The target is a bacterial ATP-binding protein, or possibly one domain of it. Its sequence: MPMDASEIERRIKAAIPDAEVAIRDLAGDGDHYAATVISEQFRGKSRVQQHQIVYAALQGDMGGALHALALQTSAPE

The binder is a nanobody, which starts as: QLQLVESGGGLVQAGGSMRLSCAASRNDGIIYMGWHRQAPGKQRELVAKIFLDRPTYADSVKGRFTISRDNTKNTVYLQMNSLKVEDTAVYYCAAREIFVTPTYWGQGTQVTVSS

Computed backbone of the complex, before any changes:
Amino acid sequence: MPMDASEIERRIKAAIPDAEVAIRDLAGDGDHYAATVISEQFRGKSRVQQHQIVYAALQGDMGGALHALALQTSAPE
Amino acid sequence: QLQLVESGGGLVQAGGSMRLSCAASRNDGIIYMGWHRQAPGKQRELVAKIFLDRPTYADSVKGRFTISRDNTKNTVYLQMNSLKVEDTAVYYCAAREIFVTPTYWGQGTQVTVSS
Repeated sequence: MPMDASEIERRIKAAIPDAEVAIRDLAGDGDHYAATVISEQFRGKSRVQQHQIVYAALQGDMGGALHALALQTSAPE
Repeated sequence: QLQLVESGGGLVQAGGSMRLSCAASRNDGIIYMGWHRQAPGKQRELVAKIFLDRPTYADSVKGRFTISRDNTKNTVYLQMNSLKVEDTAVYYCAAREIFVTPTYWGQGTQVTVSS
């Protein structure tokens, strides 16, 4: 089942409590999302490490439900 | 490229009020707008920000400063009340666009609070 934007945000914030999340449903199709995620947990980590933290927050249940999630991640200013 | 223009700074007596404005060059995609400040000899610090529609304040300004955003004008405001000499700094507007890595910064506006 596709995961909607609200559920993606909820899971990210549950696993990364300080996260600030902005998410867009690309083309309005419910299948492809882009998200900006900002958290102090990303400070000092590589882009790959930061993205892995976000993917882990989605509990690995991205089987057929989340085909493309484009991420931009950073620590807060 | 997103451009930010600050205005509203200047000289004010302690206890006074001042309102800063920051206009962004375009309307959509902005997920963050905020104010940072840098006093002489100190590192730049967050003053206040709005992420989407949620404001956050530094402890040193809570209750005295209010950040607000007018999305119809792509403008963020910082209302500064009960100003103290230690609020003297250059105030920088900052903004982030969704899916864009760098934070954009204005050139800064001087706020000087005299006793």

The site lies mostly on the target's beta strands, where small or nonpolar residues such as A22, A34 and I38 sit among the charged E20 and R24 and the polar Q72. Numbering runs sequentially along each chain and follows no antibody scheme. Every structure and outcome here is a computed prediction, with nothing measured. Each step makes one or more swaps in the working design, the best nanobody so far.

## Step 1: positions 98, 99 and 103

Q: In the binder's CDR3, I98 rests on the target's A22 and R24. F99 lies against target R24, A34 and A35, with a backbone hydrogen bond to T36, and T103 hydrogen-bonds to target E77. Can you tell me whether I98->W + F99->T + T103->R improves or worsens binding?

A: It greatly worsens predicted binding. No reliable pose emerges, so the contacts cannot show which swap is responsible. The starting design stays.

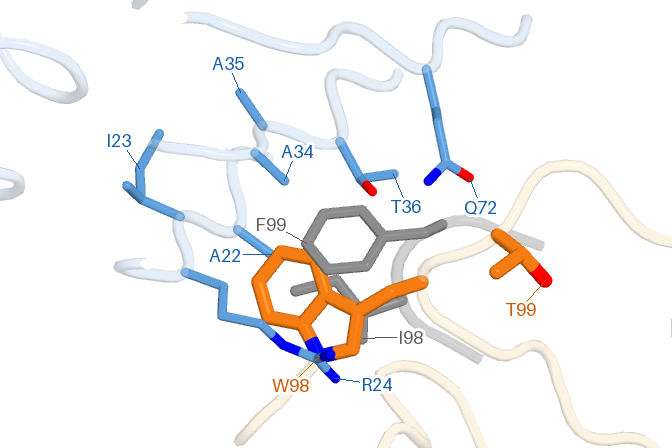
I98->W + F99->T near target A22, R24, A34 and T36, with old side chains gray, new ones orange and target residues blue. These views use one predicted model apiece and draw its polar contacts as dashes; the description keeps to bonds found in a majority of the models.

## Step 2: positions 99 to 101

Q: Next to the binder's F99, which covers target R24, A34 and A35, V100 grazes target Q72 and T101 hydrogen-bonds to it. I'm tempted to drop F99->M + V100->G + T101->S from the panel. Would that mean missing a better binder?

A: No, drop it; predicted binding declines. The nanobody's placement becomes uncertain. Glycine may loosen the loop, though that swap is not tested alone.

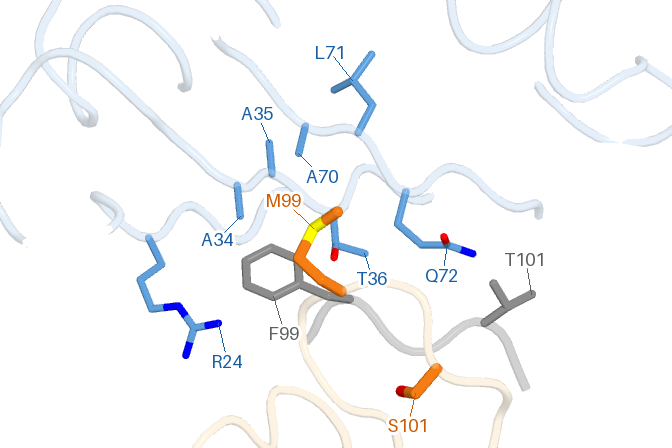
F99->M + T101->S beside target A34, A35, T36 and Q72.

## Step 3: positions 96, 98 and 99

Q: CDR3's R96 hydrogen-bonds to target S74, while I98 and F99 together cover target A22, R24, A34 and A35. Does R96->N + I98->Y + F99->L confer improved recognition?

A: No, predicted recognition worsens sharply, and no dependable complex forms. Shortening residue 96 while reshaping two packing residues may disturb too much of the loop's fit.

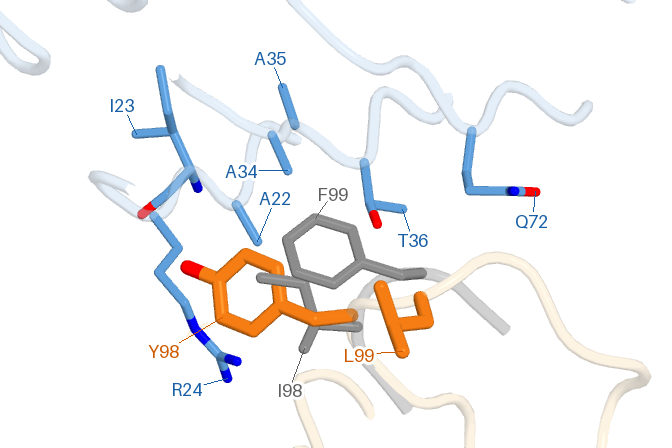
I98->Y + F99->L, laid onto the working design's pose, near target A22, R24 and A34.

## Step 4: positions 54, 99 and 103

Q: CDR2's R54 forms a salt bridge with target E9 but sits near the like-charged target K13. The binder's F99 meets target R24, A34 and A35, and its T103 bonds to target E77. Does R54->K + F99->M + T103->H improve or worsen binding?

A: Neither; it looks neutral in the prediction and is not kept. M99 leaves target R24 and reaches A70, L71 and Q72, while the binder's I98 gains target I23. K54 has no lasting partner. H103 touches target E77 without the hydrogen bond, and framework residues H36 and W105 lose E77. Gains and losses may cancel.

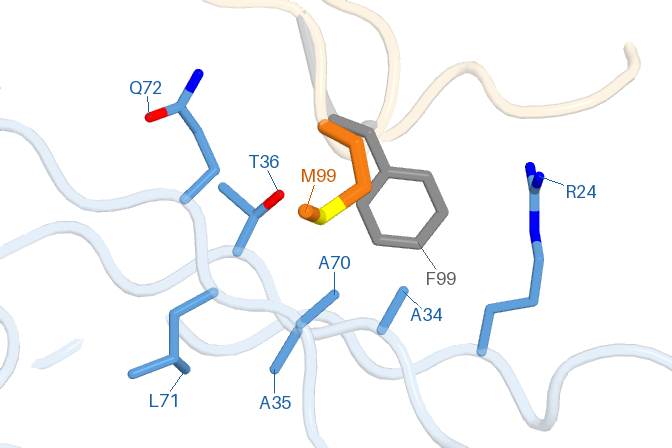
F99->M among target R24, A34, A70, L71 and Q72.

## Step 5: position 99

Q: The binder's F99 still lies on target R24, A34 and A35. Would dropping F99->M alone mean missing a better binder?

A: Yes, keep it; it is predicted to bind better and enters the working design. M99 gives up target R24, retains A34, A35 and the backbone bond to T36, and adds A70, L71 and Q72. A flexible, unbranched side chain probably fits across these strands better than a rigid ring. This suggests that the accompanying swaps offset its benefit in steps 2 and 4.

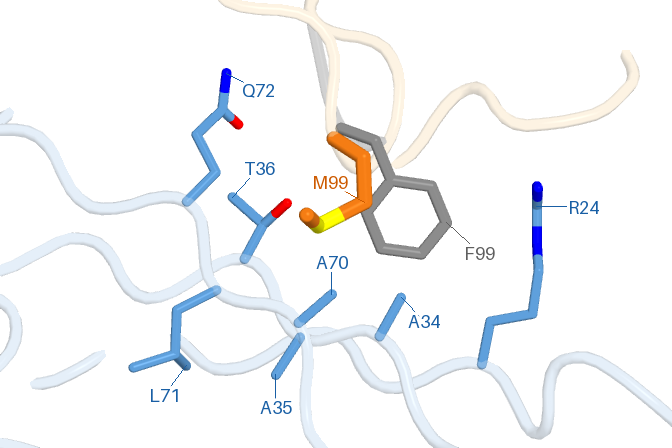
F99->M with target A34, A35, T36, A70, L71 and Q72.

## Step 6: position 51

Q: CDR2's F51 sits against target E20, V21, A22 and I38. Does F51->P confer improved recognition?

A: No, computed recognition is far worse, with no convincing pose. Proline removes the broad aromatic surface and constrains the backbone, and either could explain the loss.

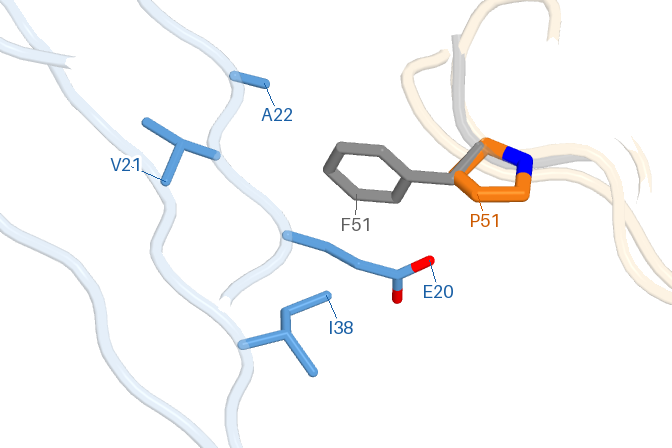
F51->P, overlaid on the working design's pose, by target E20, V21, A22 and I38.

## Step 7: lysine at 51

Q: The same binder ring, F51, covers target E20 through A22 and I38. Can you tell me whether F51->K improves or worsens binding?

A: It worsens predicted binding severely and leaves the pose unresolved. Lysine might seem a good partner for target E20, but it probably cannot replace the ring on this largely nonpolar patch.

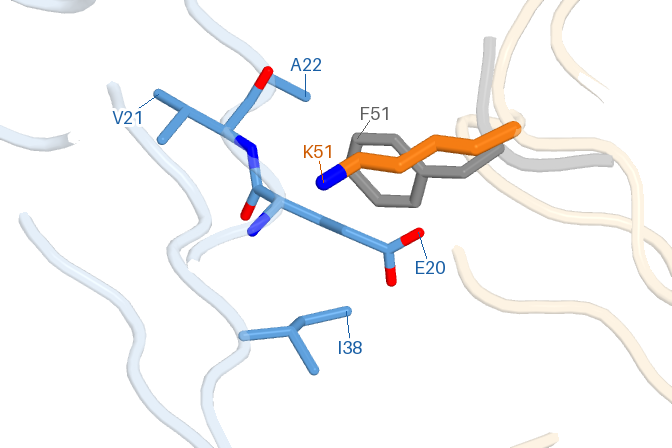
F51->K, placed on the working design's pose, near target E20, V21, A22 and I38.

## Step 8: positions 49, 51 and 97

Q: CDR2's K49 makes a salt bridge with target E20, which F51 also touches. CDR3's E97 has no regular target contact. I'm tempted to drop K49->L + F51->L + E97->D. Would I miss a better binder?

A: No, drop it; modelled binding falls steeply, and no trustworthy pose is found. Removing a charge pair together with the neighboring ring is a plausible cause, but the swaps cannot be judged separately.

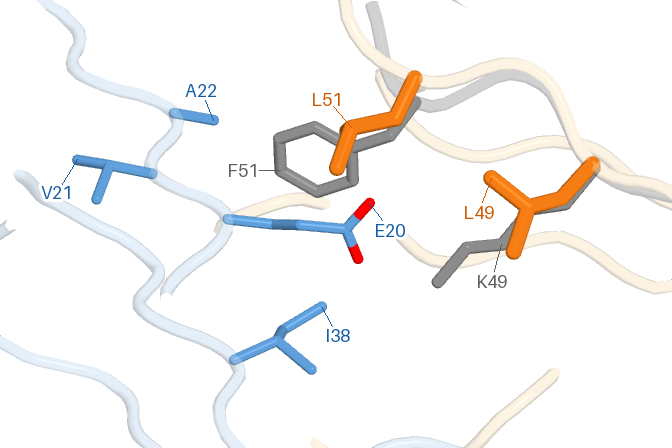
K49->L + F51->L, laid onto the working design's pose, beside target E20, A22 and I38.

## Step 9: position 96

Q: In the working design, R96 hydrogen-bonds to target Q72 and S74. Does R96->H confer improved recognition?

A: No, predicted recognition is much worse, and the nanobody has no settled placement. Histidine is shorter and mostly uncharged, so reach, positive charge or both may matter here.

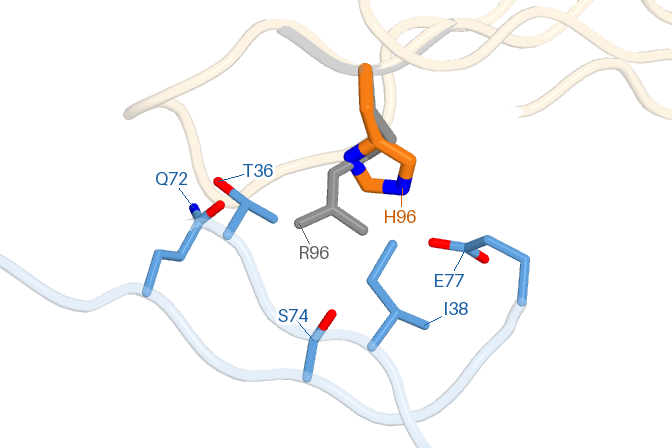
R96->H, overlaid on the working design's pose, near target I38, Q72 and S74.

## Step 10: position 98

Q: The binder's I98 now rests on target A22, I23 and R24. Does I98->F improve or worsen binding?

A: It improves predicted binding and is carried forward. F98 keeps those contacts and extends to target A34 and A35. Small alanines probably leave room for a broad ring to lie against the strands. The tryptophan and tyrosine tried here came with other swaps, so their own fit remains unknown.

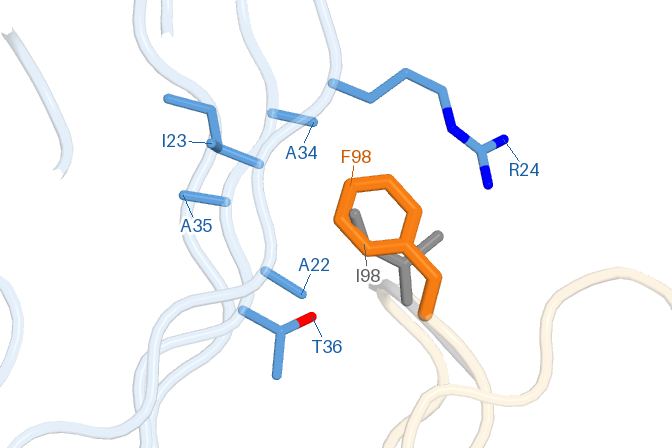
I98->F against target A22, I23, R24, A34 and A35.

## Step 11: lysine at 51 with F98 present

Q: With F98 in place, the binder's F51 lies against just E20 and V21 of the target. Would leaving F51->K off the panel now mean missing a better binder?

A: No, drop it; predicted binding declines drastically, again without a reliable pose. The ring appears to matter even when its modelled footprint is smaller.

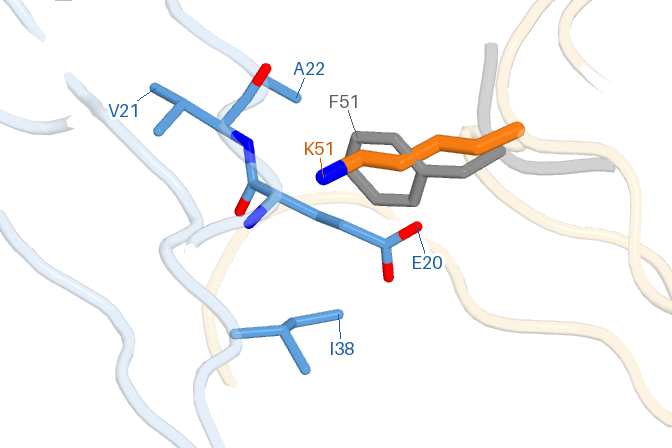
F51->K, placed on the working design's pose, beside target E20, V21, A22 and I38.

## Step 12: positions 31, 49 and 99

Q: CDR1's I31 touches target A22 and T36. The binder's K49 pairs with target E20, and its M99 spans target A34, A35 and A70 through Q72. Does I31->R + K49->R + M99->R confer improved recognition?

A: No, computed recognition worsens greatly, and no credible complex results. K49->R preserves charge, but the other swaps put bulky charged groups where nonpolar ones packed. Burying them is probably costly, although no single swap can be blamed.

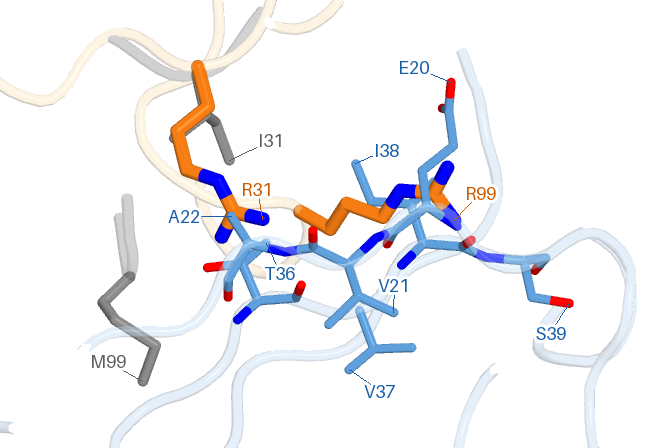
I31->R + M99->R, laid onto the working design's pose, with target E20, A22, T36 and I38.

## Step 13: positions 52, 96 and 101

Q: CDR2's L52 leans on target A22. In CDR3, R96 bonds to target Q72 and S74, while T101 now only brushes Q72. Can you tell me whether L52->E + R96->K + T101->E improves or worsens binding?

A: It improves predicted binding, and all three swaps join the working design. E52 keeps target A22 and adds a salt bridge with R24. K96 trades the arginine's hydrogen bonds for packing against target I38, and E101 hydrogen-bonds to target Q72. The new charge pair may help, but the credit belongs to the set.

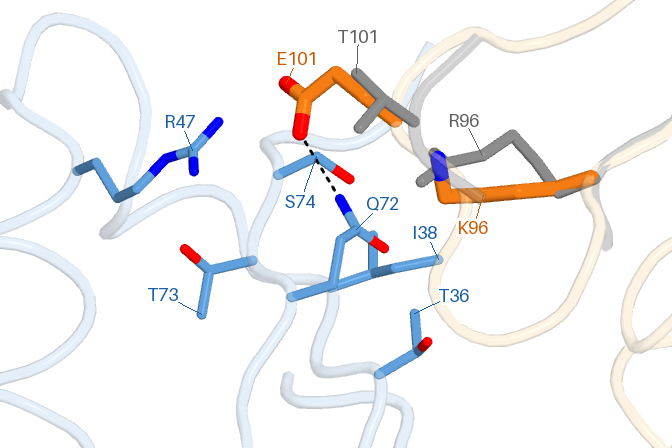
R96->K + T101->E near target I38, Q72 and S74.

## Step 14: tyrosine at 51

Q: The binder's F51 once more covers target E20, V21, A22 and I38. I'm tempted to drop F51->Y. Would that mean missing a better binder?

A: No, drop it; binding is predicted to be far weaker. Y51 hydrogen-bonds to the backbone of target V21 but loses the ring's packing. The binder's Y32 picks up target I38, while its E52 loses both target A22 and the salt bridge to R24. Accommodating the hydroxyl seems to shift CDR2, costing more than the new bond repays.

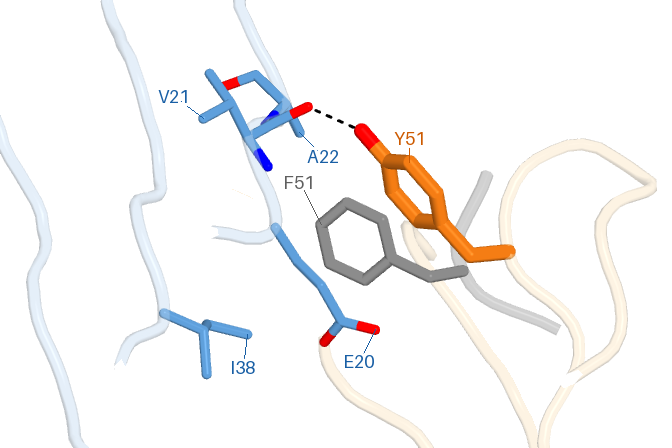
F51->Y beside target E20, V21, A22 and I38.

## Step 15: asparagine at 96

Q: The binder's K96 lies against target I38. Does K96->N confer improved recognition?

A: No, predicted recognition drops sharply, and the pose is uncertain. Asparagine, like histidine, lacks the length and steady positive charge shared by arginine and lysine, which suggests that this position needs one or both.

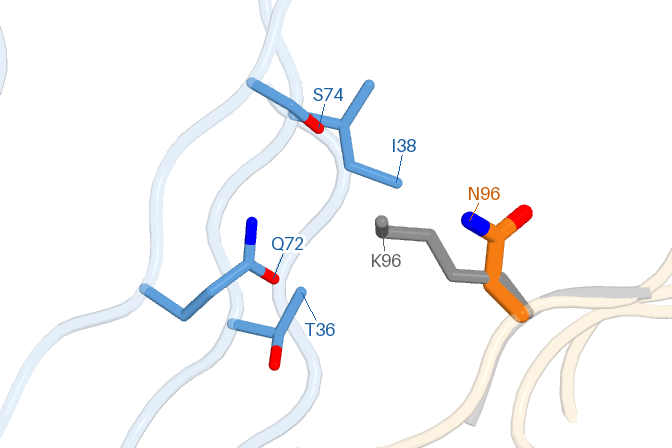
K96->N, overlaid on the working design's pose, near target T36, I38, Q72 and S74.

## Step 16: positions 52, 99 and 101

Q: The binder's E52 touches target A22 and pairs with R24. Its M99 spans target A34, A35 and A70 through Q72, and its E101 bonds to Q72. Does E52->D + M99->T + E101->Q improve or worsen binding?

A: It worsens predicted binding by a wide margin. D52 keeps target A22 but loses the salt bridge. T99 only skims target Q72 and lacks the backbone bond to T36, and Q101 just grazes target S74.

Other contacts shift too: the binder's I31, K96 and F98 lose target T36, I38 and I23 respectively, while its F51, R54 and K96 gain target T36, the V21 backbone and E77. The shorter side chains at 52 and 99 may fail to reach their partners, letting the interface slip.

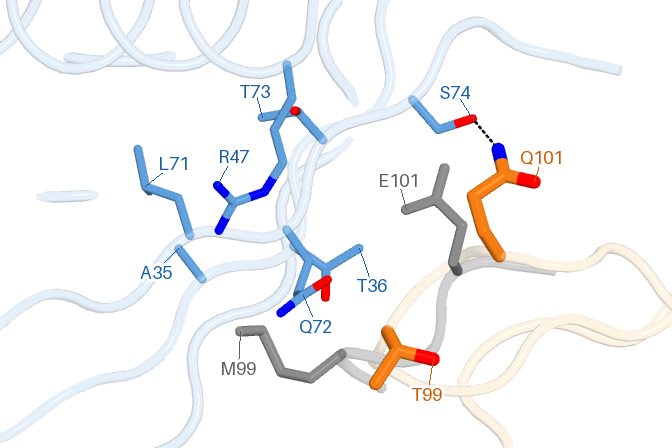
M99->T + E101->Q near target A35, T36, L71, Q72 and S74.

## Step 17: position 101

Q: The binder's E101 hydrogen-bonds to target Q72. If I drop E101->R, would I miss a better binder?

A: No, it is predicted to bind about the same, so E101 stays. R101 makes only glancing contact with target Q72. Since reversing the charge and losing the bond change so little, neither seems essential.

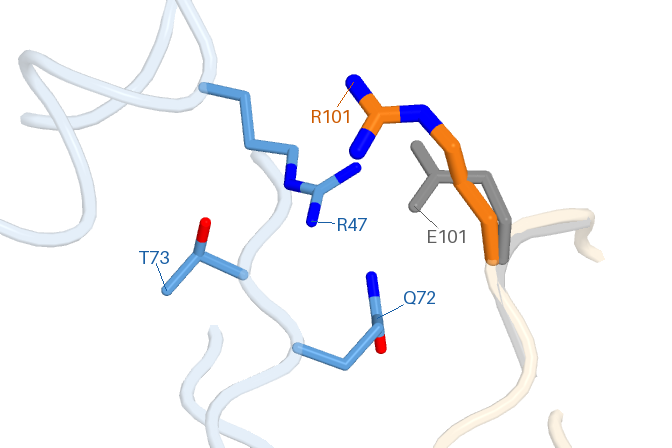
E101->R beside target R47, Q72 and T73.

## What the target wants

The best design overall comes from step 13. It carries L52->E + R96->K + I98->F + F99->M + T101->E, has a confidently modelled interface, and is predicted to bind far better than the start.

Its sequence: QLQLVESGGGLVQAGGSMRLSCAASRNDGIIYMGWHRQAPGKQRELVAKIFEDRPTYADSVKGRFTISRDNTKNTVYLQMNSLKVEDTAVYYCAAKEFMVEPTYWGQGTQVTVSS

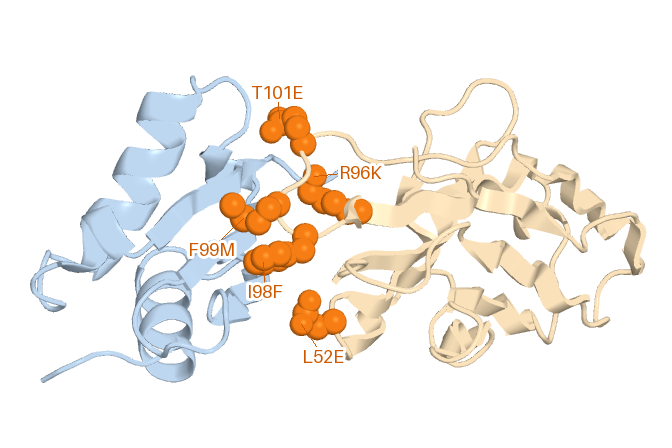
The whole final complex, with the target pale blue, the binder pale orange and the side chains that differ from the start as orange spheres.

The predictions favor nonpolar side chains fitted closely to the target's alanine-rich strands. The binder's F51 covers target E20 through A22 and I38, its F98 spreads from target A22 to A35, and its flexible M99 reaches target A70 through Q72 while keeping a backbone bond to T36. Single swaps support all three choices, as well as a long, positively charged side chain at binder position 96.

Around this core, the favored design pairs binder K49 with target E20 and binder E52 with target R24, and rests binder I31 on target A22 and T36, though none of these is tested alone. Binder position 101 appears to accept either charge.

The predictions argue against replacing the binder's F51, even with tyrosine, and against a short, neutral residue at 96. Less certainly, because the swaps come in groups, they also disfavor arginine at 31 or 99, threonine at 99, and an acid at 52 too short to reach the target's R24.